A nanobody against a DUF3617 family protein, one step at a time

The target was a DUF3617 family protein from Pseudocitrobacter faecalis, possibly a single domain of it: MKRVKLAAIFAFTLAGSHSAMALDIQPGEWVRESTGKTTHVCYTEKMVAHLKKISPGNETTKEGCTNKYTKNTDTLLVNETICYKQDTKMHSVVEEKKISDTELRMNIKMDLESGGKKASFNTETVEKFVGKECSEASKGKAQK

The binder was a nanobody of 112 residues, numbered straight along the chain, and it started as: EVQLVESGGGLVQAGGSLRLSCVASGIFPLLIANAWYRQPPGNERDWVATIVLKLINYADSVKGRFTVSRDNAKNTLYLQMNSLEPEDTATYYCWDFLGFIWGQGTLVTVSS

Folding the sequences together gives this model.
């Protein structure tokens, strides 16, 4: 049985006087809009509460990639992924920014090199709050 | 929290076809950089295919038989498996490079 015993250390060493700073997202149903396409997503209270457990700077490695949150403030969450796999190098930075209680903006920048060819991807996704209760479509399924 | 949920596995005769789905949900953007892996019974997890932006790569053992695709409007990743062989028997997992997470897996059994 493998368990990570980090909870006690985190609670004692946090810089803040109570909760660690974390991106402040209103739980509920949100709609993401990018390039004329929309997707409904459910940000549950559990998902939002989990953001408070993200400590910037901690790095994890899986499947030839490293992943690290570089920022987690009440208005900004930044994640960086670097991969070397199957003759492919990928470097991505995802930023989730709180504009207001009802609007988020997600920016994705990705640089890719494979077989001597390079590609870049940079897009913005606007997320708008729909309501506190999530529809069935937003719960783990894509909208048709 | 990010979740990936695979479906579409089952029992199929050799030579048959199945289409697996992987539905994504979570705070982070998903289904931009993905892979399919499989774990045969009693063995390690093996790479099957990768789709990152426009670049798609397959393991030699599945080239020409398997096709990966995605439908961003449905937030779903697909693996079309044709000409299945008993050696394709495995639990199939989707992986999201940006979400940095595995799905729970869907079992495919190919009988001779």
């Amino acid at each position: 049985m493998k368990r990570v015993k980090l909870a006690a250390i985190f609670a004692f060493t946090l810089a803040g006087s109570h909760s660690a700073m974390a991106l402040d997202i209103q739980p509920g149903e949100w709609v993401r809009e990018s390039t004329g396409k929309t997707t409904h997503v459910c940000y549950t209270e559990k998902m939002v509460a989990h953001l408070k457990k993200i400590s910037p700077g901690n790095e994890t490695t899986k499947e030839g990639c490293t992943n690290k949150y570089t920022k987690n403030t009440d208005t900004l969450l930044v994640n960086e992924t670097i991969c070397y796999k199957q003759d492919t190098k990928m470097h991505s930075v995802v930023e989730e920014k709180k504009i207001s209680d009802t609007e988020l903006r997600m920016n994705i920048k990705m640089d890719l090199e494979s077989g001597g060819k390079k590609a870049s991807f940079n897009t913005e996704t606007v997320e708008k709050f729909v309501g506190k209760e999530c529809s069935e479509a937003s719960k783990g399924k894509a909208q048709k | 929290e990010v979740q990936l949920v695979e479906s579409g596995g089952g029992l199929v005769q050799a030579g048959g076809s199945l289409r697996l789905s992987c539905v994504a949900s979570g705070i982070f953007p998903l289904l931009i950089a993905n892979a399919w892996y499989r774990q045969p019974p009693g063995n390690e997890r093996d790479w099957v295919a990768t789709i990152v932006l426009k670049l798609i790569n397959y393991a030699d053992s599945v080239k020409g038989r398997f096709t990966v695709s995605r439908d961003n409007a449905k937030n779903t990743l697909y693996l079309q498996m044709n000409s299945l062989e008993p050696e394709d028997t495995a639990t199939y997992y989707c992986w999201d490079f940006l979400g940095f997470i595995w799905g729970q897996g869907t079992l495919v059994t190919v009988s001779s």

The structures and binding outcomes in this talk all came from computer prediction, and none of them was measured.

The site was mostly a broad sheet on the target. Its middle was greasy, with L77, M90, V94, M106, I108, M110 and L112, and F121 sat in a strand nearby. Around that lay polar and charged residues: R32, K62, K85, E96, K117 and K118. In the starting model, all three binding loops of the nanobody reached this surface. In CDR1, I27 and F28 lay against hydrophobic residues, and the backbone of G26, I27 and F28 hydrogen-bonded to R32. In CDR2, V52, L53 and L55 all touched L112. In CDR3, F97 rested on C65, C83 and M90, while F100 covered a patch around K62 and C65. Each step below made two replacements in the parent, meaning the best design so far.

The first step combined F28V and A33V, both in CDR1. The result was expected to be a weaker binder, so the parent stayed as it was. F28 had been resting on Y69, L77, N79 and V94. V28 only brushed R32 and Y69, and the backbone hydrogen bond to R32 was gone. A33 had made faint contact with M90 and M110, and V33 touched both more firmly. The likely reason is that a small valine could not fill the space of the phenylalanine ring, though the pair was never separated.

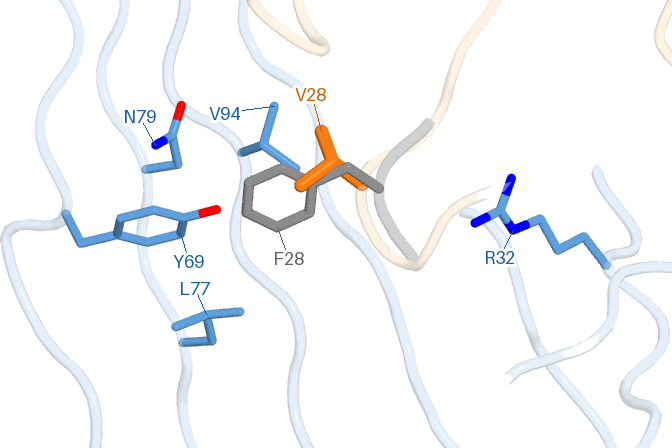
F28V, with the old side chain in gray, the new one in orange, and target residues R32, Y69, L77, N79 and V94 in blue. Only one of the repeated predictions is pictured each time, with dashes for its possible hydrogen bonds; the discussion ignores those that don't recur across predictions.

The second step took on CDR2, with V52S and L53P. Predicted affinity was higher, and the pair was carried forward. V52 had touched L112, and L53 had covered M110, L112 and F121. Afterwards both S52 and P53 lay against F121 alone. The whole binder also shifted on the target: I32 and A33 now reached M110 and W47 met D87, while G26 lost its bond to R32. The new side chains touched less than the old ones, so the gain may have come from the new pose, but the contacts do not settle it.

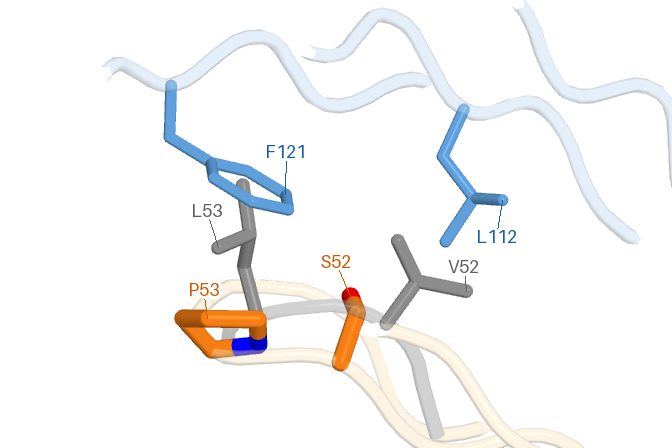
V52S and L53P, with the old binder laid onto the new pose and target residues L112 and F121.

The next step paired N57H at the end of CDR2 with F100V in CDR3. This design, too, was predicted to bind more strongly than its parent, and it became the new one. N57 had hydrogen-bonded to S114. H57 kept a bond to S114, added one to the backbone of G115, and lay against both residues. V100 was smaller than the phenylalanine and let go of N67, but it still covered K62 and C65. The wider reach of the histidine may have helped, though nothing here isolates it from the change at 100.

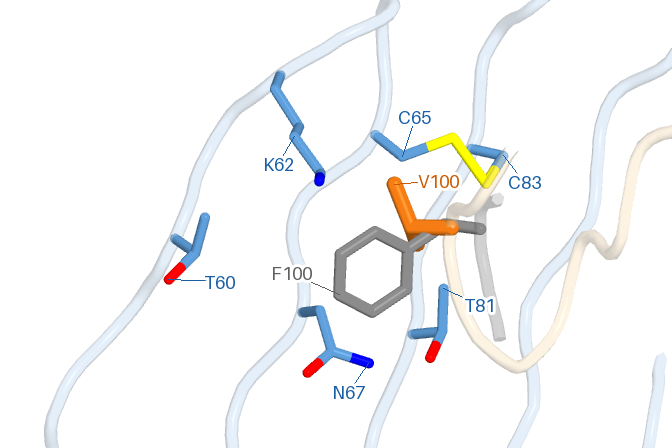
F100V, with target residues T60, K62, C65, N67, T81 and C83.

Then came F28L with F97M, one replacement in CDR1 and one in CDR3. Predicted affinity was far lower, and the parent was kept. In the shifted pose, F28 had settled among L23, I25, Y43, L77 and E96. L28 touched only N79. F97 had rested on C83, K85, T88 and M90, and M97 kept just the last two. T50 also lost its hydrogen bond to T88. Both new side chains were hydrophobic, so greasiness alone was apparently not enough; the flat aromatic rings probably suited these two places better.

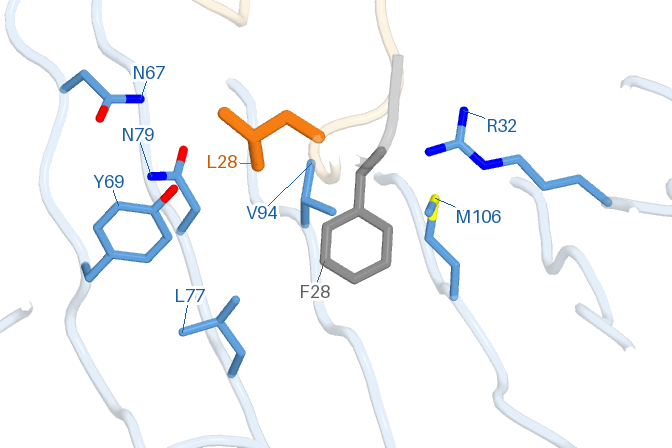
F28L, with target residues R32, N67, Y69, L77, N79, V94 and M106.

Position 28 came up again, this time as F28S together with P53Y in CDR2. The new design was expected to be a weaker binder than the parent, which stayed in place. S28 made only glancing contact with R32, Y43, E96 and M106. Y53 still lay against F121, just as P53 had. A small polar side chain is a poor substitute for phenylalanine among hydrophobic neighbours, and that probably explains at least part of the loss.

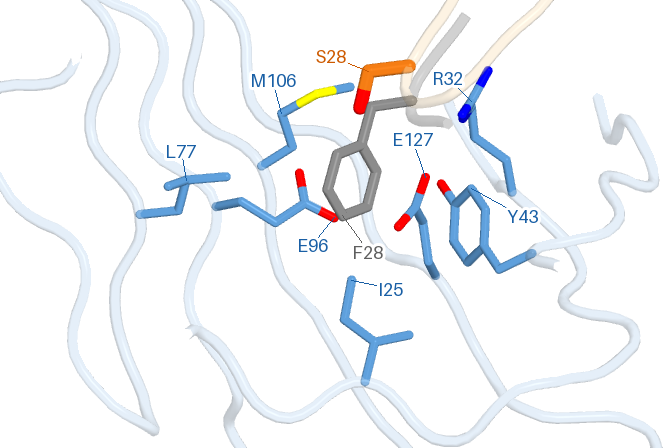
F28S, with target residues I25, R32, Y43, L77, E96, M106 and E127.

The following step joined P53A to F97L. Predicted affinity was lower, and the parent was retained. A53 held the same contact with F121. L97 kept M90 but gave up C83, K85 and T88, and nearby W95 moved from K85 to K62. The lost aromatic ring at 97 looks like the likelier cause, since position 53 kept its contact, but that remains an inference from a paired change.

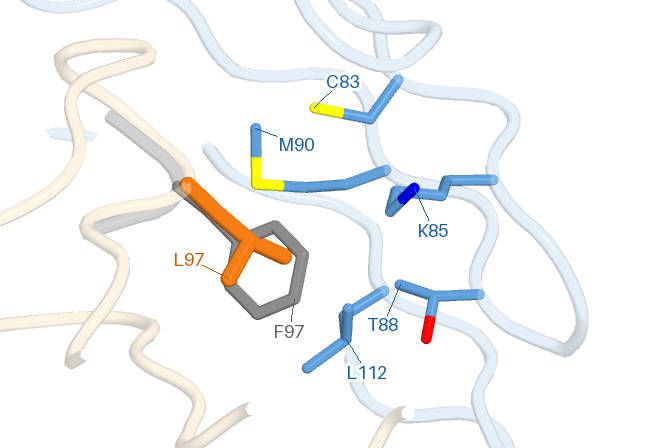
F97L, with target residues C83, K85, T88, M90 and L112.

Next were T50D in CDR2 and L98N in CDR3. The pair was expected to be a much weaker binder, and it was dropped. D50 still hydrogen-bonded to T88, so the contacts do not show what the added negative charge did. At 98, the backbone bonds to N67 and T81 survived. L98 had also rested on M90, V94 and M110, and N98 lost all three in exchange for a hydrogen bond to S92. A polar amide probably fits badly against so greasy a patch.

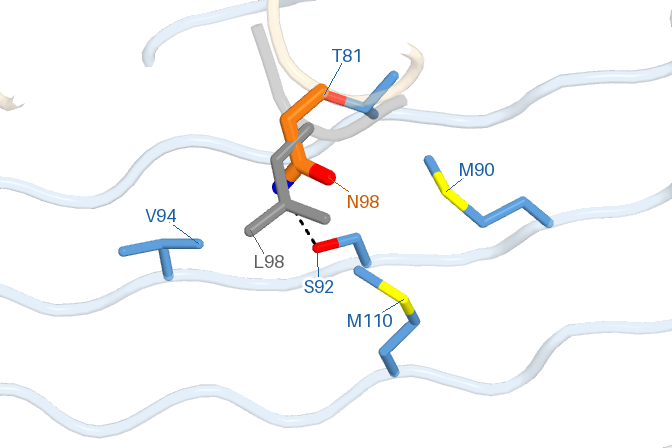
L98N, with target residues T81, M90, S92, V94 and M110.

L55S, in CDR2, was then tried with V100G, in CDR3. Predicted affinity fell by a wide margin, and the parent held. L55 had spread over L112, K117, K118 and A119, whereas S55 had no lasting contact with the target. G100, with no side chain to offer, only grazed N67 and T81. The binder also moved, and I27 lost Y43 and L51. Two hydrophobic anchors had been cut back at once, which may be why the pose did not hold.

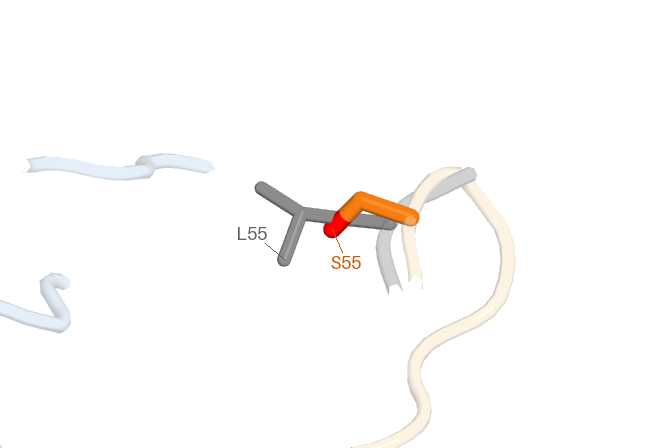
L55S, with the old binder laid onto the new pose and no target residue close enough to be drawn.

A milder pair followed: L30I in CDR1 and S52T in CDR2. Predicted affinity was about level with the parent's, so the parent was not replaced. L30 had touched R32 and M106; I30 kept M106 and exchanged R32 for I108. S52 had just reached L112, while T52 lay firmly against both L112 and F121. Elsewhere, T50 lost its bond to T88 and L55 lost L112. Those gains and losses may simply have offset each other.

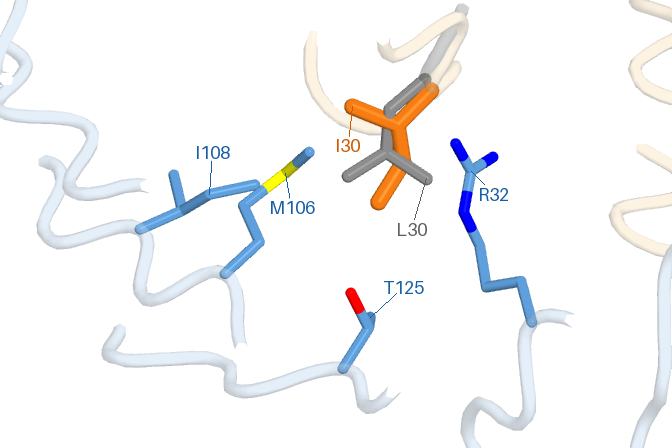
L30I, with target residues R32, M106, I108 and T125.

Position 55 returned as L55T, combined with F97L. The design was predicted to bind far more weakly, and the parent went on unchanged. The model could not place either new residue reliably, so there are no new contacts to compare. What can be said is that the parent had leaned on L55 for L112, K117, K118 and A119, and on F97 for C83, K85, T88 and M90. Shrinking both hydrophobic side chains together plausibly removed too much of the interface.

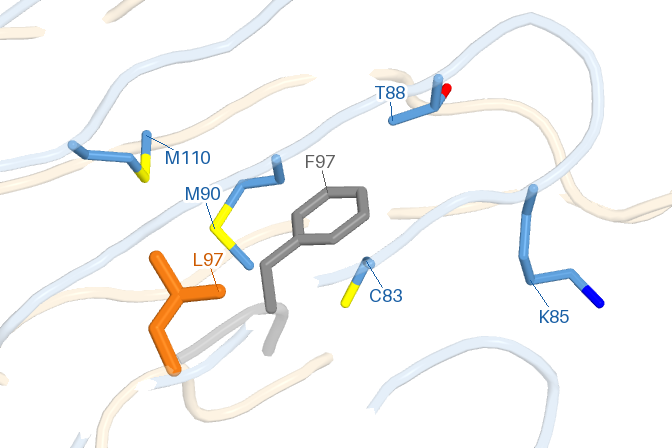
F97L, with target residues C83, K85, T88, M90 and M110.

T50S and L55T came next, both in CDR2. Here again predicted affinity was far lower, and the parent stayed. S50 lost the hydrogen bond to T88 even though serine still carries a hydroxyl. T55 had no stable contact of its own, and the binder shifted, with F28 losing L23 and L30 losing R32. Threonine is smaller and more polar than leucine, which would suit the spot around L112 and A119 less well, but the share owed to T50S is unknown.

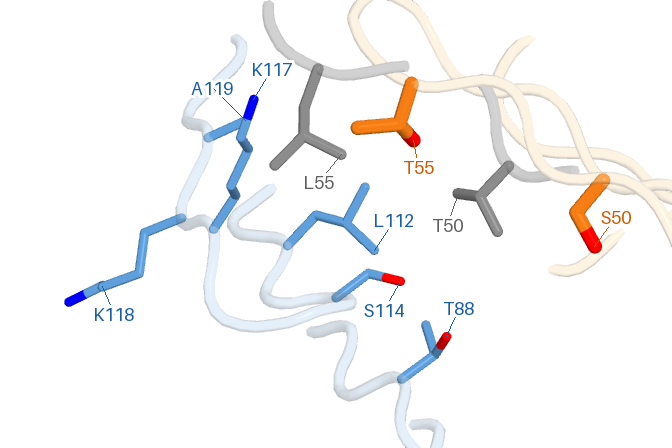
T50S and L55T, with target residues T88, L112, S114, K117, K118 and A119.

The step after that put P29W in CDR1 beside P53M in CDR2. Predicted affinity was essentially unchanged, and the parent was kept. The backbone at 29 hydrogen-bonded to R32 before and after, and both P53 and M53 lay against F121. Since the bond at 29 comes from the backbone, the bulky new side chain may have had little to add.

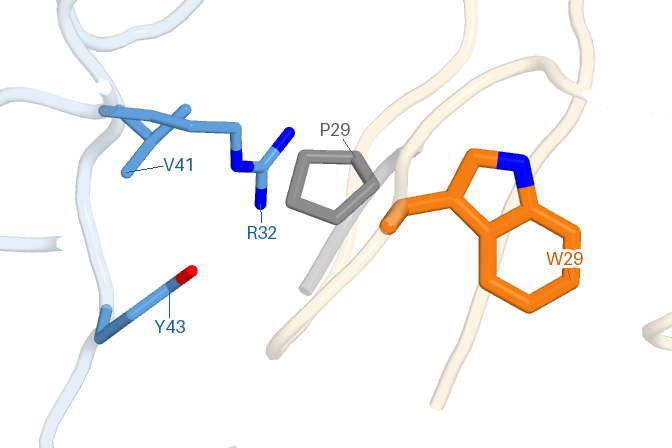
P29W, with target residues R32, V41 and Y43.

P29A was then made together with H57N. The design was expected to be a stronger binder, and it became the parent. A29 kept the backbone bond to R32. N57, which restored the starting residue, gave up G115 but hydrogen-bonded to both S114 and D87. I27 also picked up V48. The added bond to D87 may have contributed, but the two replacements were not tested apart.

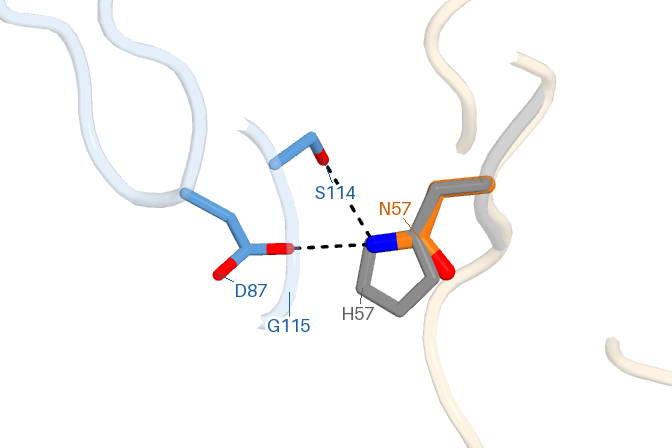
H57N, with target residues D87, S114 and G115.

L30N followed, with G99A in CDR3. Predicted affinity hardly moved, and the parent remained. N30 still touched R32 and M106 and gained a hydrogen bond to T125. Position 99 had no steady contact with the target as glycine or as alanine. The extra bond apparently bought little, perhaps because a polar side chain gives up contact with water to make it.

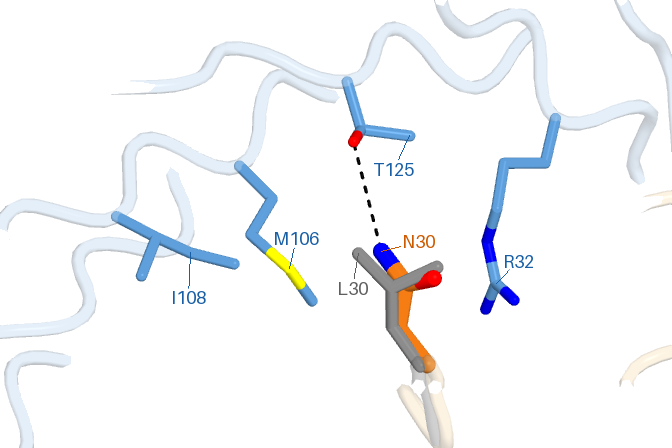
L30N, with target residues R32, M106, I108 and T125.

The last step kept L30N but paired it with V100I. Once more the new design was predicted to bind about as well as the parent, which therefore stood. N30 touched R32 and M106, this time without the bond to T125. I100 lay against T60, C65 and N67, where V100 had covered K62 and C65. Valine and isoleucine are close in size and character, which fits so small a difference.

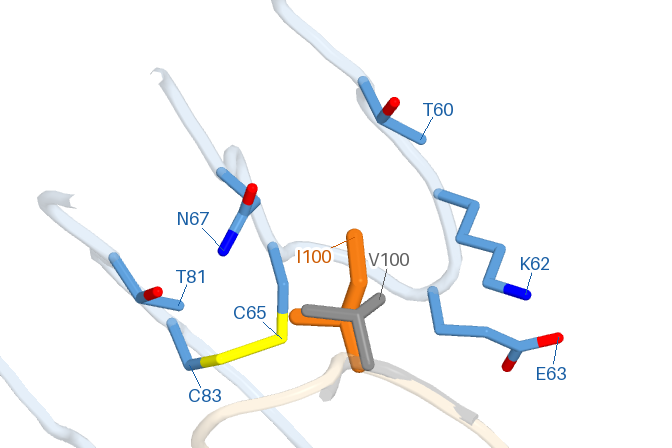
V100I, with target residues T60, K62, E63, C65, N67, T81 and C83.

The best design overall was therefore the parent from the P29A and H57N step. It differed from the start by P29A, V52S, L53P and F100V, and was predicted to be a far stronger binder than the starting design: EVQLVESGGGLVQAGGSLRLSCVASGIFALLIANAWYRQPPGNERDWVATISPKLINYADSVKGRFTVSRDNAKNTLYLQMNSLEPEDTATYYCWDFLGVIWGQGTLVTVSS

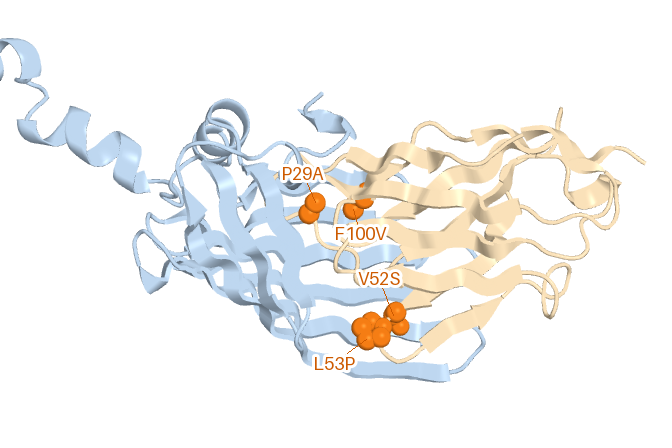
The whole final complex, with the target in pale blue, the binder in pale orange, and the side chains that differ from the start as orange spheres.

So what does this target want from a binder? The predictions favor phenylalanine at 28, against L23, I25, Y43 and L77, and at 97, against C83, K85, T88 and M90. Smaller or non-aromatic side chains there always came with a loss. They favor leucine at 55, over L112 and the K117 to A119 stretch; serine and threonine both went with large losses. Leucine at 98 also looks worth keeping beside V94 and M110, on the strength of one test, and so does threonine at 50, which bonds to T88. All of these changes were made in pairs, so the size of each effect is uncertain.

Other positions were more forgiving. Position 30 accepted leucine, isoleucine or asparagine. Position 100 worked with valine or isoleucine, while glycine appeared only in a much weaker pair. Position 53 kept its contact with F121 whatever it carried, so that contact alone predicts little. At 57, asparagine and histidine each arrived in an improving pair, so a polar residue facing S114 seems suitable, with no clear choice between them. At 29, the backbone bond to R32 mattered more visibly than the side chain. The predictions advise against trimming the hydrophobic anchors, above all two at once, or placing a polar side chain where the target is greasy.